# Fitting a minibinder to a mixed hydrophobic and charged face of RepA

This site on the Corynebacterium replication protein RepA mixes greasy helical surface with charged side chains. A binder has to cover methionine, isoleucine and tyrosine while accommodating a nearby aspartate and lysine.

Target sequence: MRELNKPRSMDIYIWLTVKQYWLAKNNREAYTFTWDMIAANFATSEITSTTQMRDFRRRTKEAIEEVSKVWPNSGIEANTDGVTVTRTAPSVHQKPPRPELD

Starting 78-residue minibinder: SPFEELLKQLPPEERRVAILQREAMRRYAPNFKIFPELRRNPKTGKPFVAFLVRDEDGKEFSLLDPSALDVFEKLLNS

This is the structural model for those sequences.
Amino acid sequence: MRELNKPRSMDIYIWLTVKQYWLAKNNREAYTFTWDMIAANFATSEITSTTQMRDFRRRTKEAIEEVSKVWPNSGIEANTDGVTVTRTAPSVHQKPPRPELD
Amino acid sequence: SPFEELLKQLPPEERRVAILQREAMRRYAPNFKIFPELRRNPKTGKPFVAFLVRDEDGKEFSLLDPSALDVFEKLLNS
Repeated sequence: MRELNKPRSMDIYIWLTVKQYWLAKNNREAYTFTWDMIAANFATSEITSTTQMRDFRRRTKEAIEEVSKVWPNSGIEANTDGVTVTRTAPSVHQKPPRPELD
Repeated sequence: SPFEELLKQLPPEERRVAILQREAMRRYAPNFKIFPELRRNPKTGKPFVAFLVRDEDGKEFSLLDPSALDVFEKLLNS
């Protein structure tokens, strides 16, 4: 069985794309995924202590910042309650911002 | 498999990116059908795997464009 190597930012990018699709499909403007829900999706090992959860939240916030550098206005924001995804304006599939070539 | 045949046409670094993308899609959208397709990044000329996705209602969308691949490569190698 192949070992899974999942950089957190890549996972968050794909997850965010799916959640943006879900918001648009269900006509929802935003949703806040609790930190427990986020950990269930992204933690690579069991989180059993307050220190581990705090470290997980910090690393996840850093990963979200990396995604935001390449997808500005993607509608993702980490906060005290969890991670909030706010629906972006167009279409079922919103293309990530196209880089300006010039 | 069709996906494995596409991987053989990629450089090793793009293969890893494509595998991670497919695995993430299967994890976060298990009810979607995924149709990989070999394409070339028009900016760099490099081959990559695009993913057309069909949801449970048959609605289709494209998950990634060429700029997203640059993102994944940078994130993977950082």

All structures and outcomes here are computed, not measured. Each variant is built on the best design so far and compared with it. Swaps are always in the binder, and RepA residues are marked "target".

## The helical face and its edges

The first variant combines M25V and L63R. M25 grazes target I14, and loop residue L63 rests on target T17. The pair likely disfavors complex formation, by a wide margin. No reliable pose emerges, so neither swap can be blamed individually.

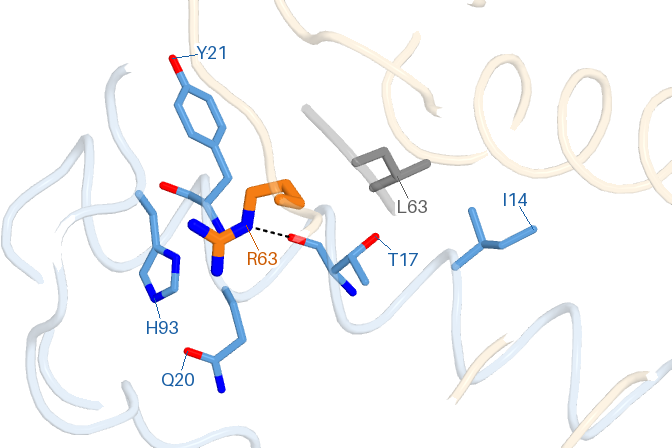
L63R near target I14, T17 and Y21, with the old side chain gray, the new one orange and target residues blue. Dashes in these pictures mark polar contacts in a single prediction; the discussion ignores those that don't recur across predictions.

F72M and L76Y alter helix 3, where F72 covers target M10, Y13 and I14 and L76 touches target M10. The model suggests they leave affinity higher than before, and both are kept. M72 holds the same partners, Y76 also reaches target N5, and the pose shifts so that L75 meets target Y13. Flexible methionine may help the helix settle.

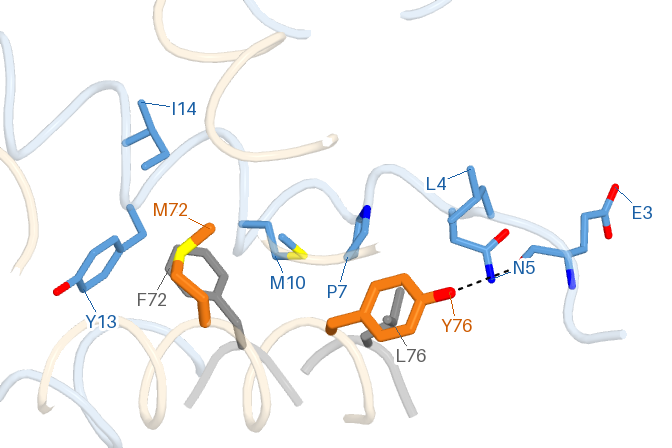
F72M and L76Y near target N5, M10, Y13 and I14.

F61Y and K74F change residues lying against target Y21 and V70, respectively. Together they appear to disfavor binding in the model. Both contacts survive and F74 adds target K69, but the pose moves and Y28 loses its hydrogen bond to target D11, which may outweigh the extra packing.

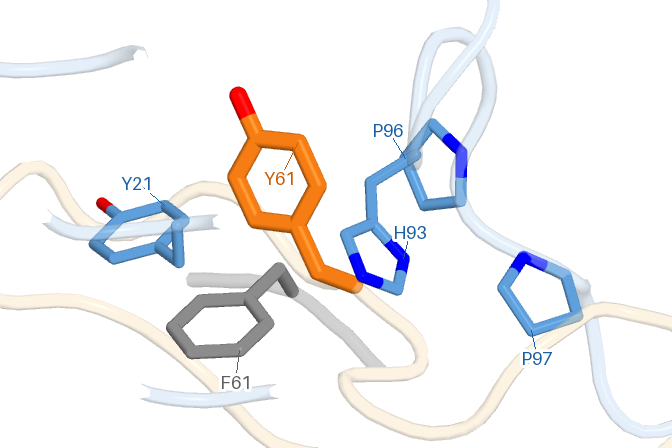
F61Y near target Y21, H93 and P96.

R16K and M25L sit in helix 2, where R16 touches target L4 and M25 barely reaches target I14. This variant is predicted to enhance affinity and carries forward. K16 has no steady partner, while L25 packs properly against target I14, the likelier source of the gain.

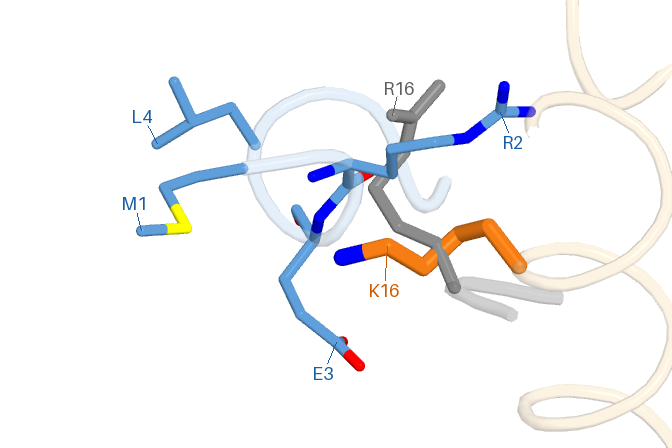
R16K near target M1, R2, E3 and L4.

L6M and V17E replace a residue with no steady target contact and one that brushes target M10. Relative to the best design so far, they weaken the predicted association. Neither new side chain engages the target, and R27 loses its salt bridge to target D11, perhaps an indirect effect of the added charge.

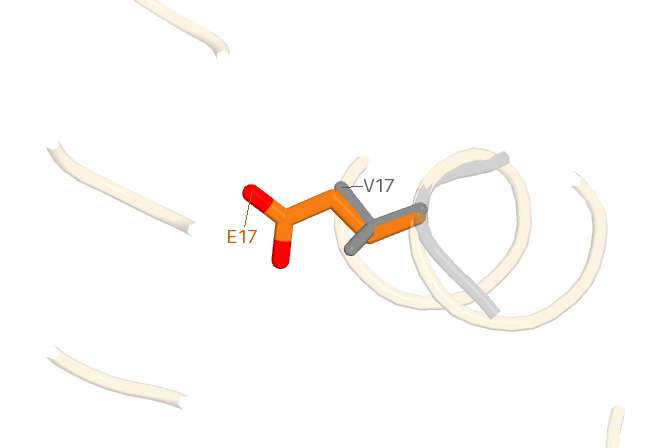
V17E, with the old binder laid onto the new pose and no target residue close enough to draw.

L25K and L63F replace the leucines on target I14 and T17. Predicted affinity drops sharply, and no trustworthy pose remains. Putting lysine's charge against isoleucine is a plausible cause, though the swaps are not separated.

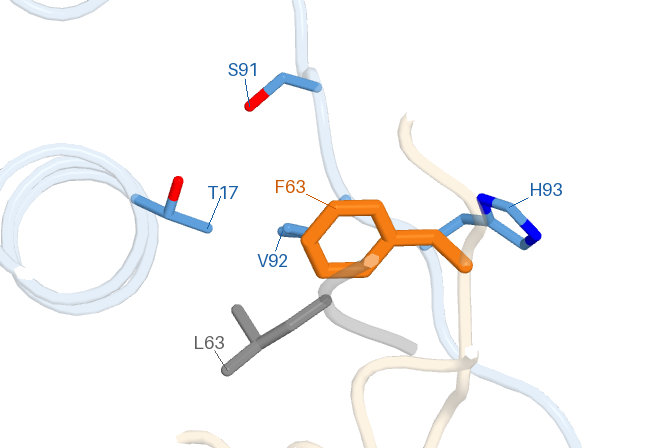
L63F near target T17, S91, V92 and H93, with the variant laid onto the earlier design's pose.

## Around target Y21 and K25

Next come E37Q, D55Q and K59R. E37 grazes target R98 and K59 grazes target Y21, while D55 packs against and hydrogen-bonds to that tyrosine and forms a salt bridge with target K25. The trio likely disfavors complex formation. Q55 keeps only the hydrogen bond, Q37 and R59 have no steady partners, and E56 and D57 also lose their bridges to target K25. Removing negative charge here is probably costly.

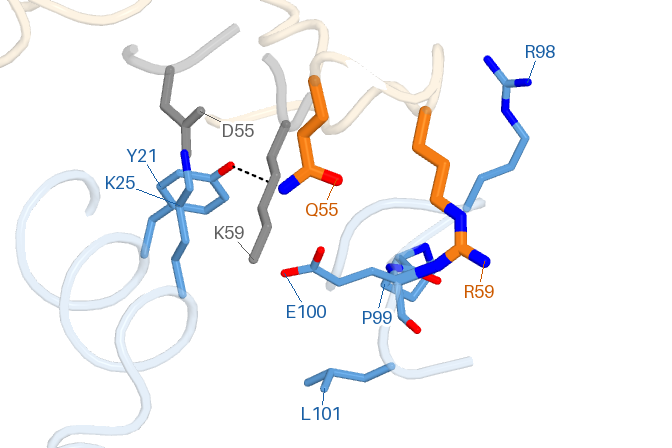
D55Q and K59R near target Y21, K25 and R98, with the old binder laid onto the new pose.

K59D and L69H change that same lysine beside target Y21 and a leucine with no steady target contact. The model suggests they leave affinity much higher than before, and both stay. In a shifted pose, D59 bridges to target K25 while E56 lets go, and an unfavorable approach between R39 and target R98 disappears. H69 makes no steady contact, so the charge reversal is the more plausible driver.

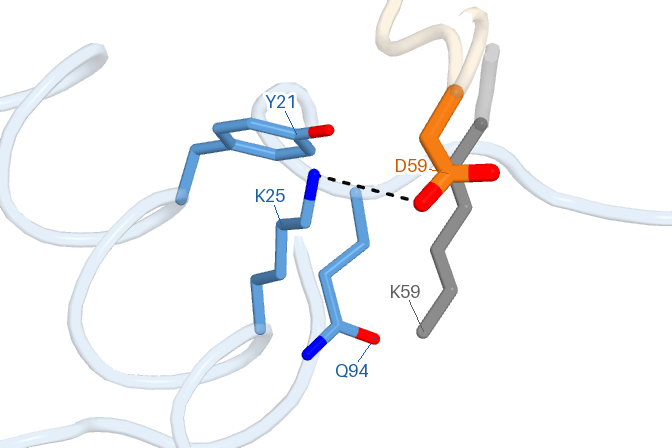
K59D near target Y21, K25 and Q94.

## The hydrophobic patch and neighboring loop

L63F, A68G and S78Q alter light contacts: L63 now only skims target I14 and T17, A68 target Y13, and S78 target E66. As a group they appear to favor binding in the model, and all are retained. F63 covers target Y13, I14 and T17, G68 still skims the tyrosine, and Q78 hydrogen-bonds to target E66. Elsewhere, Q21 meets target I14, F61 reaches target Q94, and S62 forms a backbone hydrogen bond with target H93.

The larger ring probably fills space that leucine left open. Its earlier failure may therefore reflect the accompanying L25K or the different background.

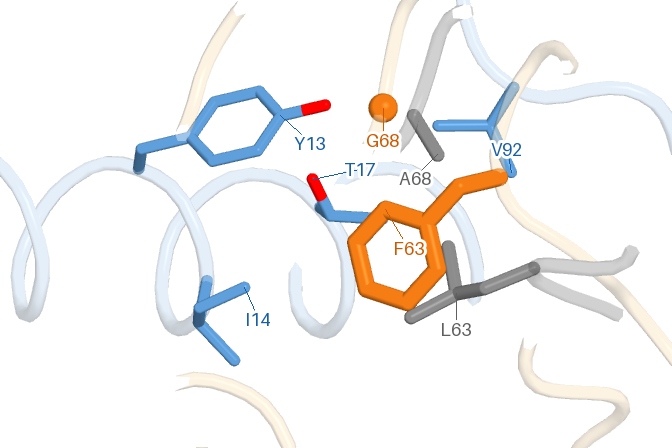
L63F and A68G near target Y13, I14, T17 and V92.

L10V and V71I change a loop residue with no steady target contact and the valine on target Y13 and V70. The variant is predicted to lower affinity. I71 trades target V70 for W71, the pose shifts, and F61 and S62 lose their hold on the target V92–Q94 loop. Extra bulk may be displacing the binder.

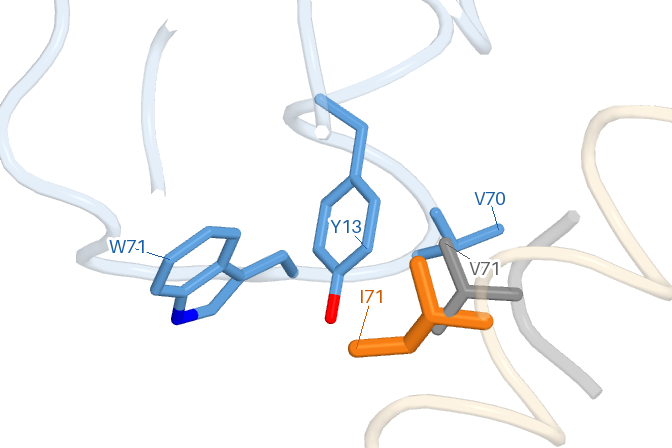
V71I near target Y13, V70 and W71.

A24R comes with V49I. A24 sits on target I14, while V49 has no steady partner. Against the best design so far, the modelled association weakens. R24 gains a salt bridge to target D11, but Q21 leaves target I14 and F61 leaves target V92 and Q94. Arginine may be too large here.

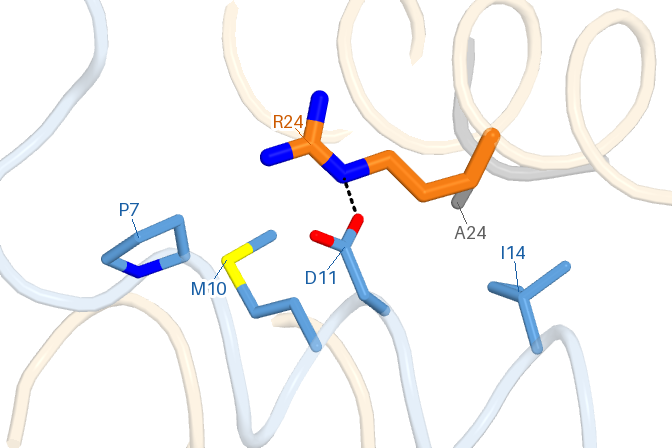
A24R near target M10, D11 and I14.

L75I and Y76T alter the end of helix 3. L75 nestles among target S9, M10, Y13, E66, V67 and V70, and Y76 covers target M10. Expected affinity falls steeply. I75 misses target E66 and V67, T76 barely reaches the methionine, and the shifted pose loses the F61 and S62 loop contacts. These β-branched residues probably lack the necessary reach, and they also suit helices less well.

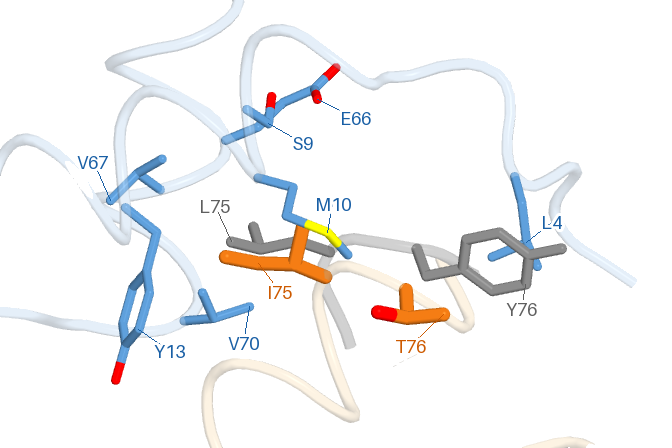
L75I and Y76T near target M10, Y13, E66, V67 and V70.

## Target Y13, V70 and the D11 edge

S67A joins V71I, with S67 originally brushing target Y13 and V71 resting on target Y13 and V70. The pair likely disfavors complex formation. A67 loses contact, I71 keeps only the tyrosine, and F61 and S62 again release the target loop. That recurring loss points toward isoleucine, without isolating it.

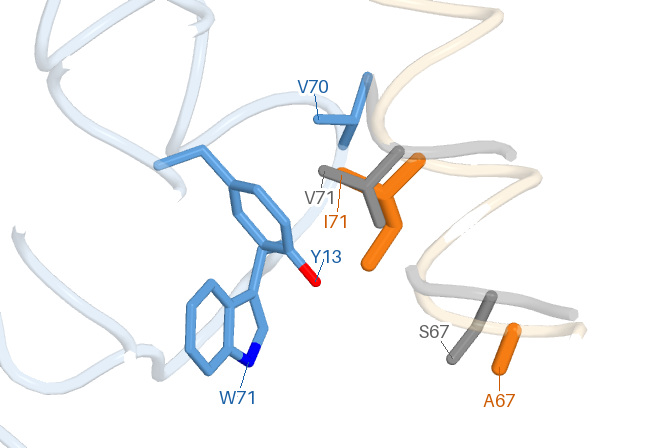
V71I and S67A near target Y13, V70 and W71.

A24R and V71I are then combined, replacing the small residues on target I14 and on target Y13 and V70. The model suggests affinity ends up lower than before. R24 bridges to target D11 and both swaps broaden local packing, yet the pose shifts, Q21 loses target I14, and F61 loses target V92 and Q94. Local gains seem to cost fit elsewhere.

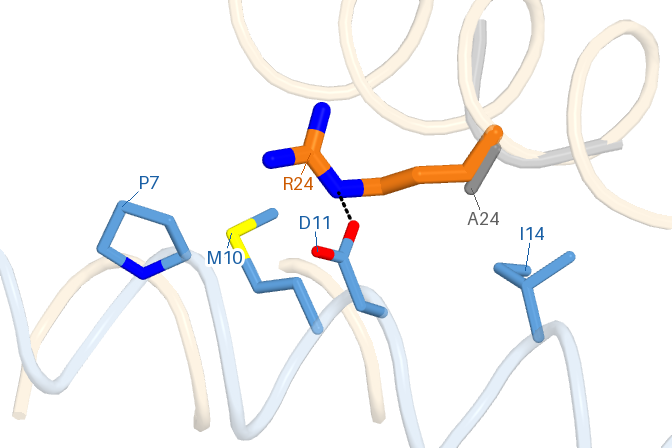
A24R near target P7, M10, D11 and I14.

R54D and V71L change an arginine with no steady target contact and the valine on target Y13 and V70. Together they appear to disfavor predicted binding strongly. L71 keeps both partners and D54 has none. E60 gains target K95, while F63 loses target Y13 and L64 loses target S91. These modest changes do not explain so large a drop.

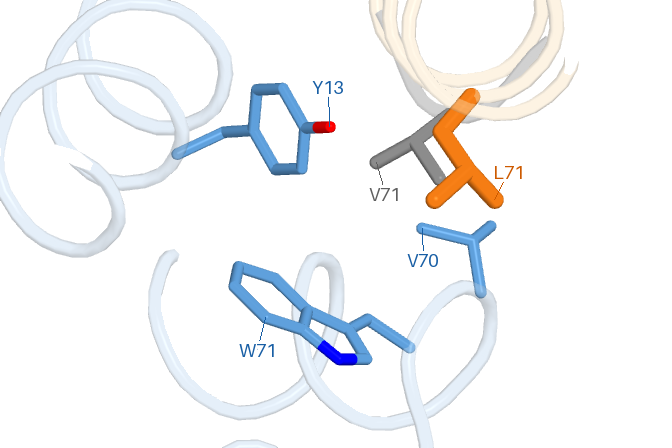
V71L near target Y13, V70 and W71.

P11S accompanies A24R. P11 has no steady target contact, and A24 rests on target I14. This variant is predicted to lower affinity greatly. R24 bridges to target D11, but in the shifted pose R27 loses its own bridge, and Y28 loses hydrogen bonds to target D11 and the target N41 backbone. Although R27 picks up that backbone, the new arginine seems to disrupt an existing network.

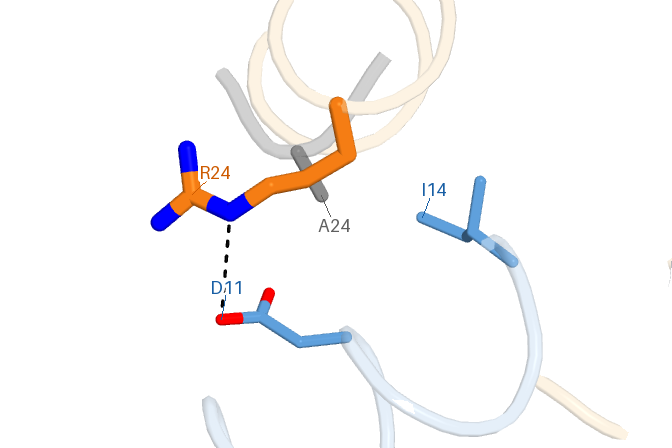
A24R near target D11 and I14.

E14N is also paired with A24R, changing a glutamate without a steady partner alongside the alanine on target I14. The predicted association is far weaker than for the best design so far. N14 stays unengaged and R24 again bridges to target D11, while Q21, F61 and F63 lose target I14, Q94 and Y13, respectively. Crowding is plausible, although A24R is never tested alone.

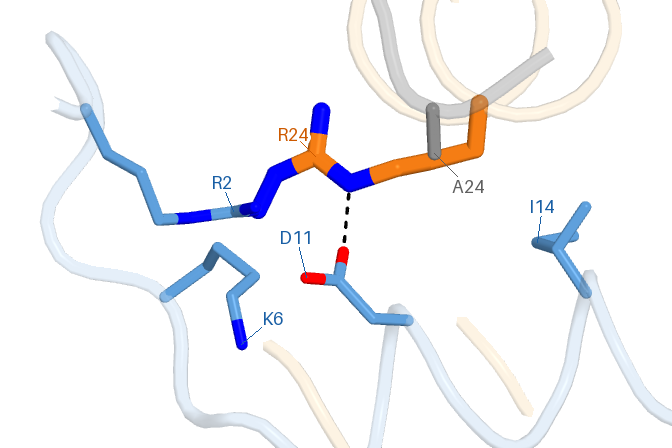
A24R near target K6, D11 and I14.

## What this surface wants

The best design overall carries R16K, M25L, K59D, L63F, A68G, L69H, F72M, L76Y and S78Q. It has a confidently modelled interface and is predicted to bind far better than the starting design.

Final sequence: SPFEELLKQLPPEERKVAILQREALRRYAPNFKIFPELRRNPKTGKPFVAFLVRDEDGDEFSFLDPSGHDVMEKLYNQ

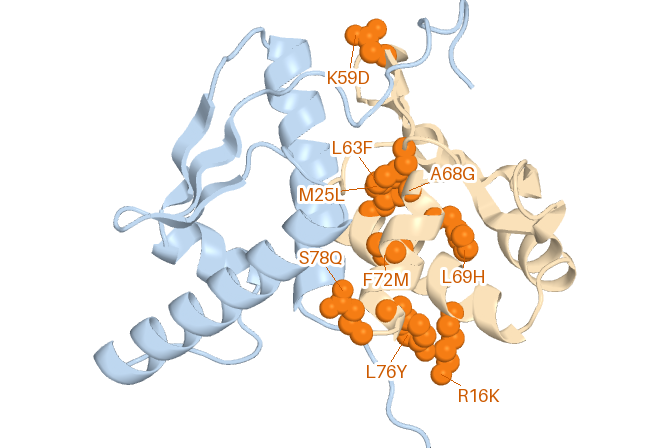
The final complex, with the target pale blue, the binder pale orange and side chains that differ from the start as orange spheres.

The predictions favor hydrophobic cover over target M10, Y13 and I14, supplied by binder L20, L25, F63, M72, L75 and Y76, with compact side chains at positions 24 and 71. They favor acidic residues at 55, 57 and 59 around target K25, and an intact R27 and Y28 network at target D11. Binder F61, S62 and L64 hold the target S91–Q94 loop, and Q78 offers a hydrogen bond to target E66.

They argue against positive charge at 25 or 63, neutralizing D55, enlarging 24 or 71, and β-branching at 75 and 76, though each of these warnings comes from combined swaps. In these models, a new salt bridge or extra packing does not pay if it loosens the rest of the interface.